# Editing a nanobody against an ACT domain-containing protein

The target was an ACT domain-containing protein from Eubacteriales: MKKKEEKLSYYLIEASAVPKVYKKIIETKELLARDPDISIAEAVSRVGLSRSTYYKYKDSIFRFRDIDTKRPVTIHAKLVDRKGVLSGLLQLVSELGANIITINQSIPTDGIALLTLSISTQNLSVSIEELVEKAAVTDGISSFEILQG

The starting nanobody, numbered sequentially rather than by an antibody scheme: QVKLEESGGGSVQTGGSLRLTCAASGRIDSNIIIGWFRQAPGKEREFVSGIFWSSGTAGYADSVKGRFTISRDNAKNTVDLQMNSLKPEDTAIYYCAAQELRFTGTNEKNYEYWGQGTQVTVSS

Backbone model:
């Protein structure tokens, strides 16, 4: 008898080891993405899948790359409490193509404020490493860390 | 180990230009940041500009942004600081510095190697 916990957890499975029915979930998603005019009913029929099976698994089975592109990147930074430092960092991040999702700045302690910034990187014009390097030579930013890949 | 030697300092009038060169000797690791710092009489040493050796990614202190340009030449093992539109407040000893560990490039305490410094004097 199974009882599911509500916590999300994921496994990585080599594509060749994945059951055929789960491969069909991925195929259905790709068909829907490729053809904007196709219905879910048509897509599952072409793939050889039932609608109920598709809905059961569509939010649980992903291509590994799709998970990575959907997760925001979290940044922790320490900013000198000086006019223009926060806005300068936000401008830098935005100019490089990152979309800013959340901003959380602490009240300054001893002239330093902690910043937690969440960004979407799918349209980033440079690598994450280049973003970190640019921040490292930006006046007023005393630390800049990426917390997740 | 990295050894650094600055050159190009001197005296100019307000509005003038100078080009400082930092010559690095020894083997330059791709994970090096080269920084320029300056110290005016009676003041603490402050960050001016920095550049990542491998990528060429560069940054500037707010007080020099738009007037100074840092560049590197991997073939010559040099880093240049082109200083335009100079002001009397730019008068200082300018130091070239290097760090191998890729810590924050604006904090002088992260730099392991330092040049001797070169004097820049900007007269009214």
């Amino acid at each position: 008898m199974k009882k599911k916990e509500e916590k999300l957890s994921y496994y990585l499975i080599e594509a060749s080891a994945v059951p055929k029915v789960y491969k069909k979930i991925i195929e259905t998603k790709e068909l829907l993405a490729r053809d904007p005019d196709i219905s879910i009913a048509e897509a599952v029929s072409r793939v050889g899948l039932s609608r109920s099976t598709y809905y059961k698994y569509k939010d649980s089975i992903f291509r590994f790359r799709d998970i990575d592109t959907k997760r925001p990147v979290t940044i922790h930074a320490k900013l000198v409490d000086r006019k223009g430092v926060l806005s300068g960092l936000l401008q830098l991040v935005s100019e490089l193509g990152a979309n800013i999702i959340t901003i959380n700045q602490s009240i300054p302690t001893d002239g330093i404020a902690l910043l937690t910034l969440s960004i979407s990187t799918q349209n980033l014009s440079v690598s994450i490493e280049e973003l970190v390097e640019k921040a490292a030579v930006t006046d007023g930013i005393s630390s800049f860390e990426i917390l997740q890949g | 180990q990295v050894k650094l030697e600055e050159s190009g300092g001197g005296s100019v009038q307000t509005g003038g230009s100078l080009r400082l060169t930092c010559a690095a000797s020894g083997r330059i690791d791709s994970n090096i940041i080269i920084g320029w710092f300056r110290q005016a009489p009676g003041k603490e040493r402050e960050f001016v500009s920095g550049i990542f050796w491998s990528s060429g990614t560069a940054g500037y202190a707010d007080s020099v942004k738009g007037r100074f340009t840092i560049s590197r030449d991997n073939a010559k093992n040099t880093v240049d600081l082109q200083m335009n539109s100079l002001k009397p407040e730019d008068t200082a000893i300018y130091y070239c510095a290097a760090q191998e560990l890729r810590f924050t490039g604006t904090n002088e305490k992260n730099y392991e190697y330092w040049g001797q410094g070169t004097q820049v004097t900007v007269s009214s």

No binding was measured; all structures and outcomes here were computed predictions.

## Round 1: Phe52Ala

Taken alone, Phe52Ala was predicted to tighten binding. In the binder's CDR2, Phe52 had rested against Glu133, Ala136 and Val137 of a target helix, whereas alanine reached only Glu133. The binder shifted: its Ile33 met target Ala136, its Phe47 met target Val137, and its Ser54 hydrogen-bonded to target Glu133, although its Thr57 and Gly105 lost hydrogen bonds. Removing the ring probably let neighbouring residues settle against the helix. The edit was kept.

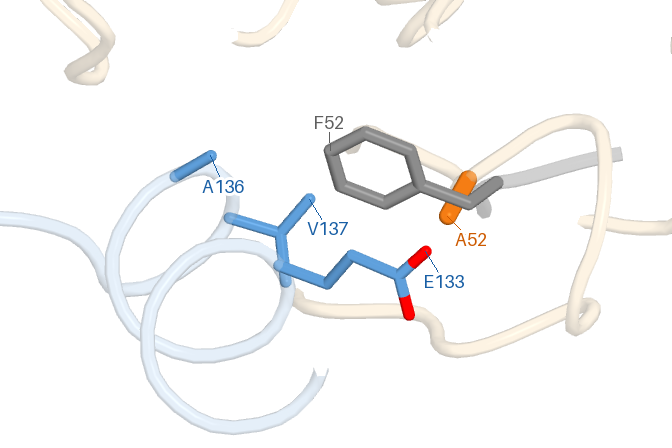
Phe52Ala, with the old side chain gray, the new one orange, and target Glu133, Ala136 and Val137 blue. Here and below, any dashes link polar atoms that lie close in one sampled model; only those that persist from model to model count as bonds in the text.

## Round 2: Ala52Arg

Ala52Arg in the binder greatly weakened predicted binding relative to the best design so far. Alanine had sat against target Glu133, with which arginine could in principle form a salt bridge, but the variant could not be placed reliably. The long side chain may have lacked room. Alanine stayed.

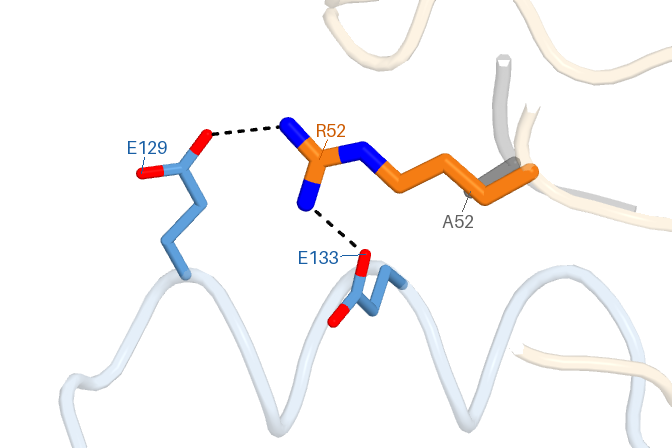
Ala52Arg beside target Glu129 and Glu133.

## Round 3: Ile51Thr and Gly105Tyr

Carrying Ile51Thr and Gly105Tyr, the binder was predicted to bind far worse than the best design so far. Its Ile51 in CDR2 had grazed target Val137, and its Gly105 in CDR3 had brushed target Ala136, Ile141, Ser142 and Ser143. No dependable arrangement emerged for the variant. Tyrosine may have crowded the interface, or threonine may have unsettled CDR2. Both edits were dropped.

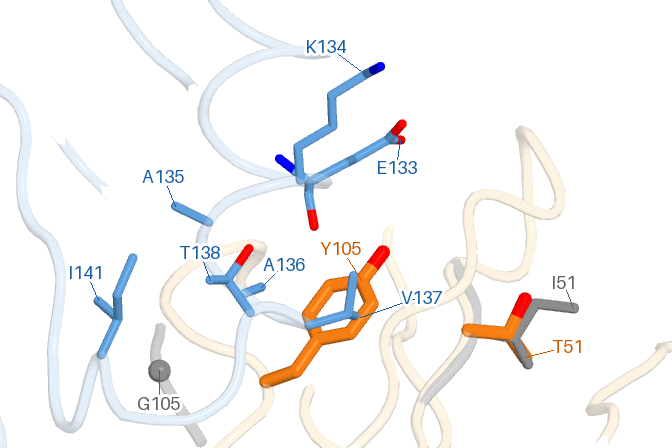
Gly105Tyr and Ile51Thr, overlaid on the earlier pose, near target Glu133 through Thr138 and Ile141.

## Round 4: Phe103Ile and Thr104Val

Together, Phe103Ile and Thr104Val rendered the binder stickier toward the target in the prediction. In CDR3, Ile103 lay against target Glu145, as phenylalanine had. Binder Val104 preserved threonine's contact with target Ala136 and its backbone hydrogen bond to the strand residue Phe144, while adding packing against target Val132 and Phe144.

Valine has a methyl group where threonine has a hydroxyl, which plausibly suited this nonpolar patch between helix and strand. Neither edit was tested alone, and both were carried forward.

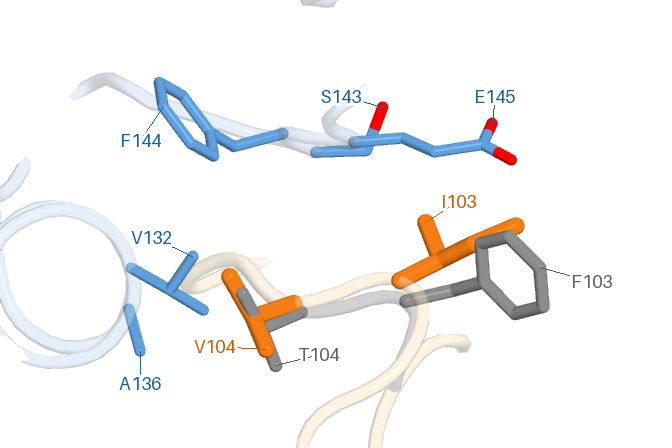
Phe103Ile and Thr104Val with target Val132, Ala136, Ser143, Phe144 and Glu145.

## Round 5: Gln99Leu

The next edit was Gln99Leu, and the result was a much looser predicted binder than the best design so far. Gln99 in CDR3 had only skimmed target Ala136. Leucine made no consistent target contact, and binder Leu101 lost its packing against target Glu133. Glutamine may have helped shape the loop, and it was retained.

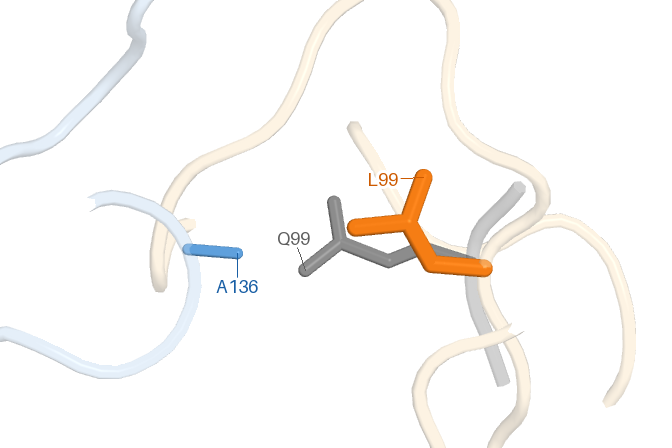
Gln99Leu near target Ala136.

## Round 6: Ala52Trp

Ala52Trp was expected to make the binder far less potent at binding than the best design so far. Tryptophan extended beyond target Glu133 to Val132 and Ala136, and binder Thr57 and Thr106 gained hydrogen bonds to target Glu133 and Ser142, respectively. However, the contacts that binder Ile33, Phe47 and Ser54 had gained in round 1 disappeared. The large ring seemed to make its contacts at its neighbours' expense, and it was rejected.

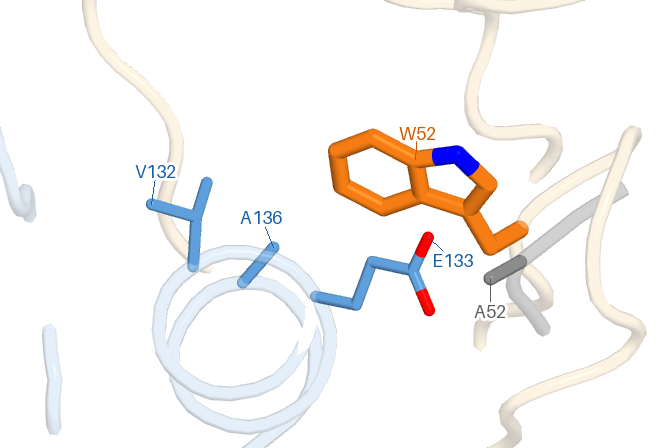
Ala52Trp with target Val132, Glu133 and Ala136.

## Round 7: Thr57Ile, Ala58Ser and Asn107Ser

Taken together, Thr57Ile, Ala58Ser and Asn107Ser gave tighter predicted binding than the best design so far. In CDR2, Thr57 had leaned on target Lys134, while isoleucine spanned Glu130, Glu133 and Lys134. These charged residues have hydrocarbon stems that can accommodate a nonpolar partner.

Binder position 58 remained at the fringe of target Val137. In CDR3, Ser107 still lay against target Ser142 but lost asparagine's hydrogen bonds to it. Broader helix packing may have outweighed that loss, though the edits were not separated. All three were kept.

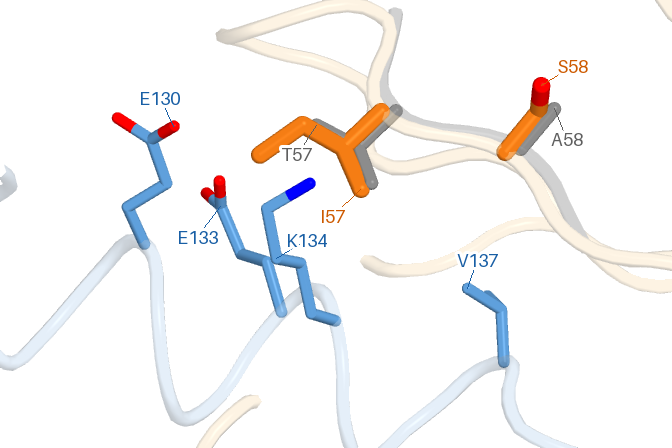
Thr57Ile and Ala58Ser beside target Glu130, Glu133, Lys134 and Val137.

## Round 8: Leu101Gly

Leu101Gly in the binder's CDR3 sharply weakened modelled binding. Leucine had pressed against target Glu133, and without it the binder's placement became uncertain. Glycine removes the side chain and frees the backbone, so both lost packing and a floppier loop were plausible causes. Leucine stayed.

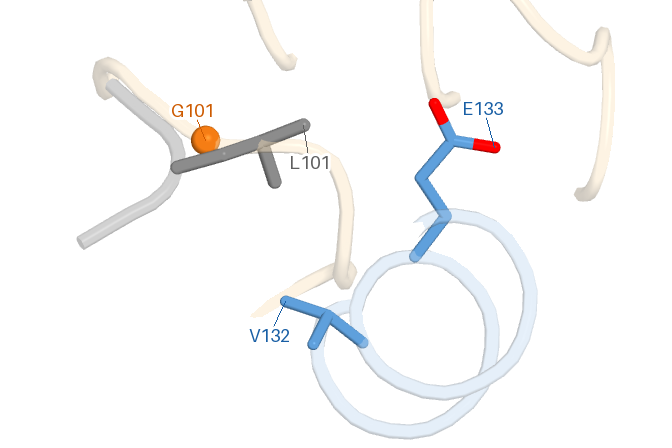
Leu101Gly, overlaid on the earlier pose, with target Val132 and Glu133.

## Round 9: Gly59Ile and Thr106Gln

With Gly59Ile and Thr106Gln, the binder was computed to bind much worse than the best design so far. Gly59 in CDR2 had lightly touched target Val137. Thr106 in CDR3 had packed against that same valine and hydrogen-bonded to the backbone of target Ile141 through both its backbone and its side chain. The variant had no trustworthy binding geometry, perhaps because either larger residue disrupted this close fit. Neither edit was kept.

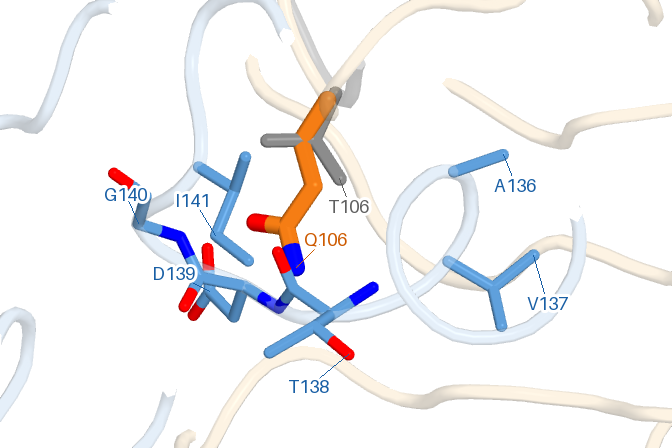
Thr106Gln, overlaid on the earlier pose, along target Ala136 through Ile141.

## Round 10: Gly50Ser, Ala52Leu and Ile103Pro

Gly50Ser, Ala52Leu and Ile103Pro left the binder far less sticky in the prediction. Its Gly50 had just reached target Val137, while its Ala52 and Ile103 had rested on target Glu133 and Glu145, respectively. The new contacts could not be assigned with confidence. Leucine fitted the pattern of unfavourable bulk at position 52, but serine also added volume to CDR2, and proline could have distorted CDR3. The set was discarded.

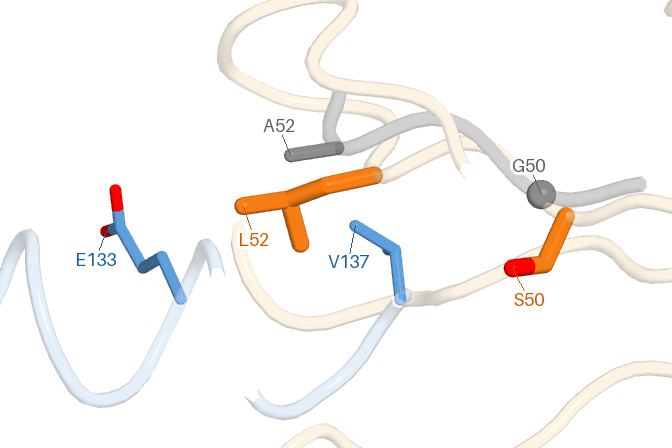
Ala52Leu and Gly50Ser near target Glu133 and Val137.

## Round 11: Ile103Val, Ser107Asn and Tyr111Arg

This round evaluated Ile103Val, Ser107Asn and Tyr111Arg, all in CDR3, and predicted binding was far looser than for the best design so far. The binder moved, and its position 103 traded packing on target Glu145 for glancing contacts with target Ile128, Glu129, Val132 and Ile146. Binder Asn107 and Arg111 found no stable partners, whereas their predecessors had lain against target Ser142 and grazed target Ala136, respectively.

Binder Ile33 and Phe47 picked up target Val137 and Asp139, but binder Val104 lost target Val132, and binder Asp62 lost its backbone hydrogen bond to target Asp139. CDR3 appeared to have slipped from its seat, and the edits were dropped.

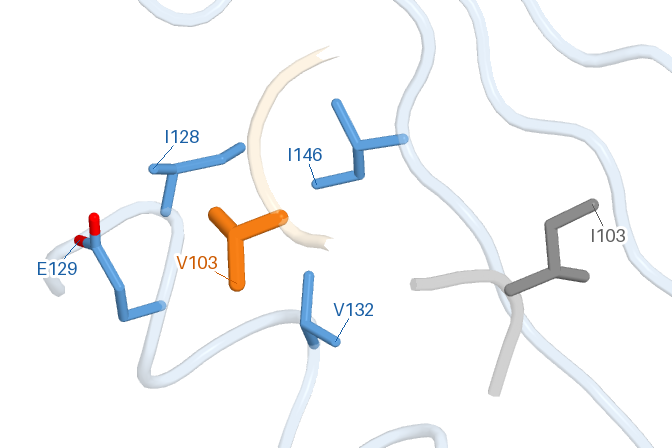
Ile103Val, with the old binder overlaid on the new pose, near target Ile128, Glu129, Val132 and Ile146.

## Round 12: Gly50Arg, Ser55Asn and Thr106Ser

Gly50Arg, Ser55Asn and Thr106Ser were expected to leave binding much weaker than in the best design so far. Binder Gly50 had bordered target Val137, binder Ser55 had hydrogen-bonded to target Glu133, and binder Thr106 had engaged target Val137 and Ile141. No convincing complex was obtained. Arginine may have been too large, asparagine may have misplaced a hydrogen bond, or serine may have packed less well without threonine's methyl group. None was adopted.

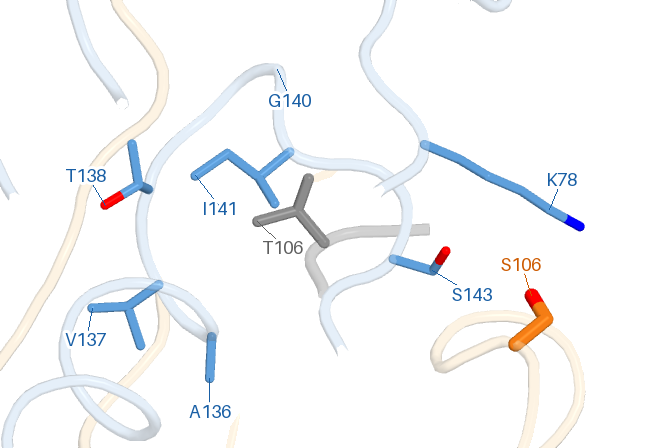
Thr106Ser, overlaid on the earlier pose, with target residues including Ala136, Val137 and Ile141.

## Round 13: Gln99Trp, Thr106His and Ser107Thr

Taken as a set, Gln99Trp, Thr106His and Ser107Thr gave weaker predicted binding than the best design so far. The binder repositioned, with its Trp99 resting on target Ala136, which glutamine had scarcely reached. Its His106 lay against target Glu145, giving up threonine's contacts with target Val137 and Ile141. Its position 107 moved from target Ser142 to Val132 and Phe144, forming a backbone hydrogen bond with the latter.

Among other changes, binder Ser58 gained a backbone hydrogen bond to target Lys134, while binder Ile33 exchanged target Glu133 for Val137. The new contacts apparently did not repay those lost, and the set was rejected.

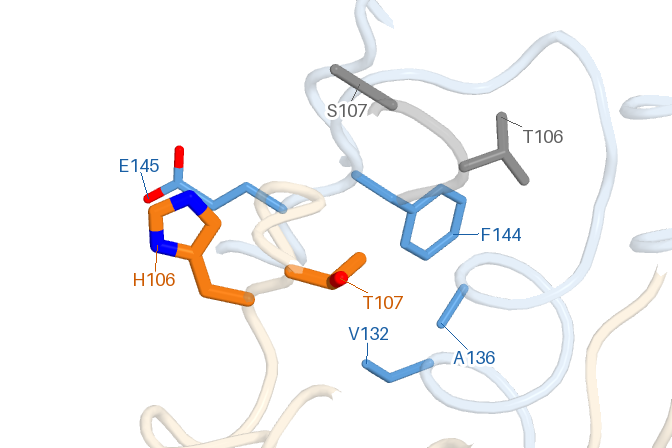
Thr106His and Ser107Thr, with the old binder overlaid on the new pose, beside target Val132, Ala136, Phe144 and Glu145.

## Round 14: Gln99Val, Ser107Gln and Tyr111Trp

Carrying Gln99Val, Ser107Gln and Tyr111Trp, the binder was predicted to bind far worse than the best design so far. Its Gln99 and Tyr111 had made only faint contact with target Ala136, and its Ser107 had sat against target Ser142. The variant's position was unresolved, and those modest contacts did not explain so large a decline. The edits were discarded.

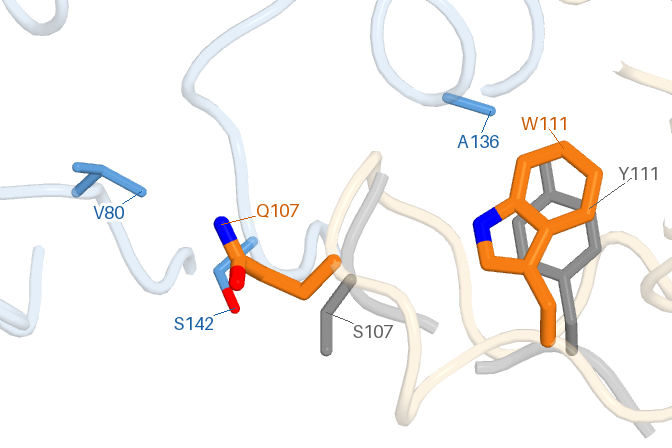
Ser107Gln and Tyr111Trp with target Val80, Ala136 and Ser142.

## Round 15: Ala52Trp

Ala52Trp, now added on top of the round 7 edits, again made the binder much less sticky in the prediction. Where alanine had met only target Glu133, tryptophan covered Glu133 and Ala136 and hydrogen-bonded to the Glu133 backbone. Yet binder Ile33 lost its packing on both residues, and binder Ser54 lost its hydrogen bond to target Glu133. Bulk again seemed to displace useful neighbours, and alanine stayed.

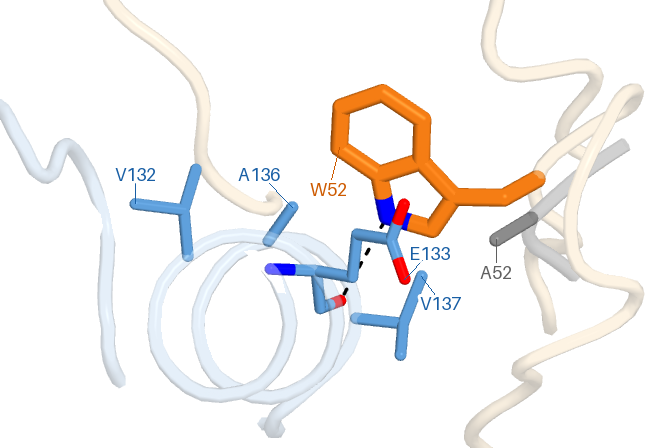
Ala52Trp beside target Val132, Glu133, Ala136 and Val137.

## The final design and what the target wanted

The best design overall came from round 7 and carried Phe52Ala, Thr57Ile, Ala58Ser, Phe103Ile, Thr104Val and Asn107Ser. It was predicted to bind far better than the starting nanobody, with moderate confidence in the modelled interface.

Its sequence was: QVKLEESGGGSVQTGGSLRLTCAASGRIDSNIIIGWFRQAPGKEREFVSGIAWSSGISGYADSVKGRFTISRDNAKNTVDLQMNSLKPEDTAIYYCAAQELRIVGTSEKNYEYWGQGTQVTVSS

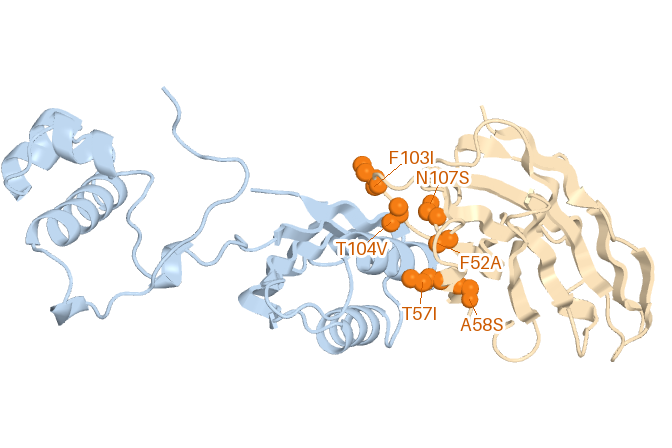
The whole final complex, with the target pale blue, the binder pale orange and side chains that differ from the start as orange spheres.

Along the target helix, the predictions favoured a small residue, alanine, at binder position 52, with larger nonpolar side chains nearby. Binder Ile33, Ile57 and Leu101 packed around target Glu133, while binder Ser54 and Ser55 supplied it with hydrogen bonds. Framework Phe47 covered target Val137.

Along the target strand and adjoining loop, they favoured branched side chains and backbone hydrogen bonds from CDR3: Ile103 against target Glu145, Val104 against target Val132, Ala136 and Phe144, and Thr106 against target Val137 and Ile141. The binder's polar Ser107 and Asn110 met target Ser142.

The predictions argued against bulk at binder position 52, glycine at 101 and leucine at 99. Enlarging binder Gly50, Gly59 or Gly105, or replacing Thr106, also looked unfavourable, although these changes were tested only in combinations. Extra contacts at one position were not favoured when they cost the surrounding residues their fit.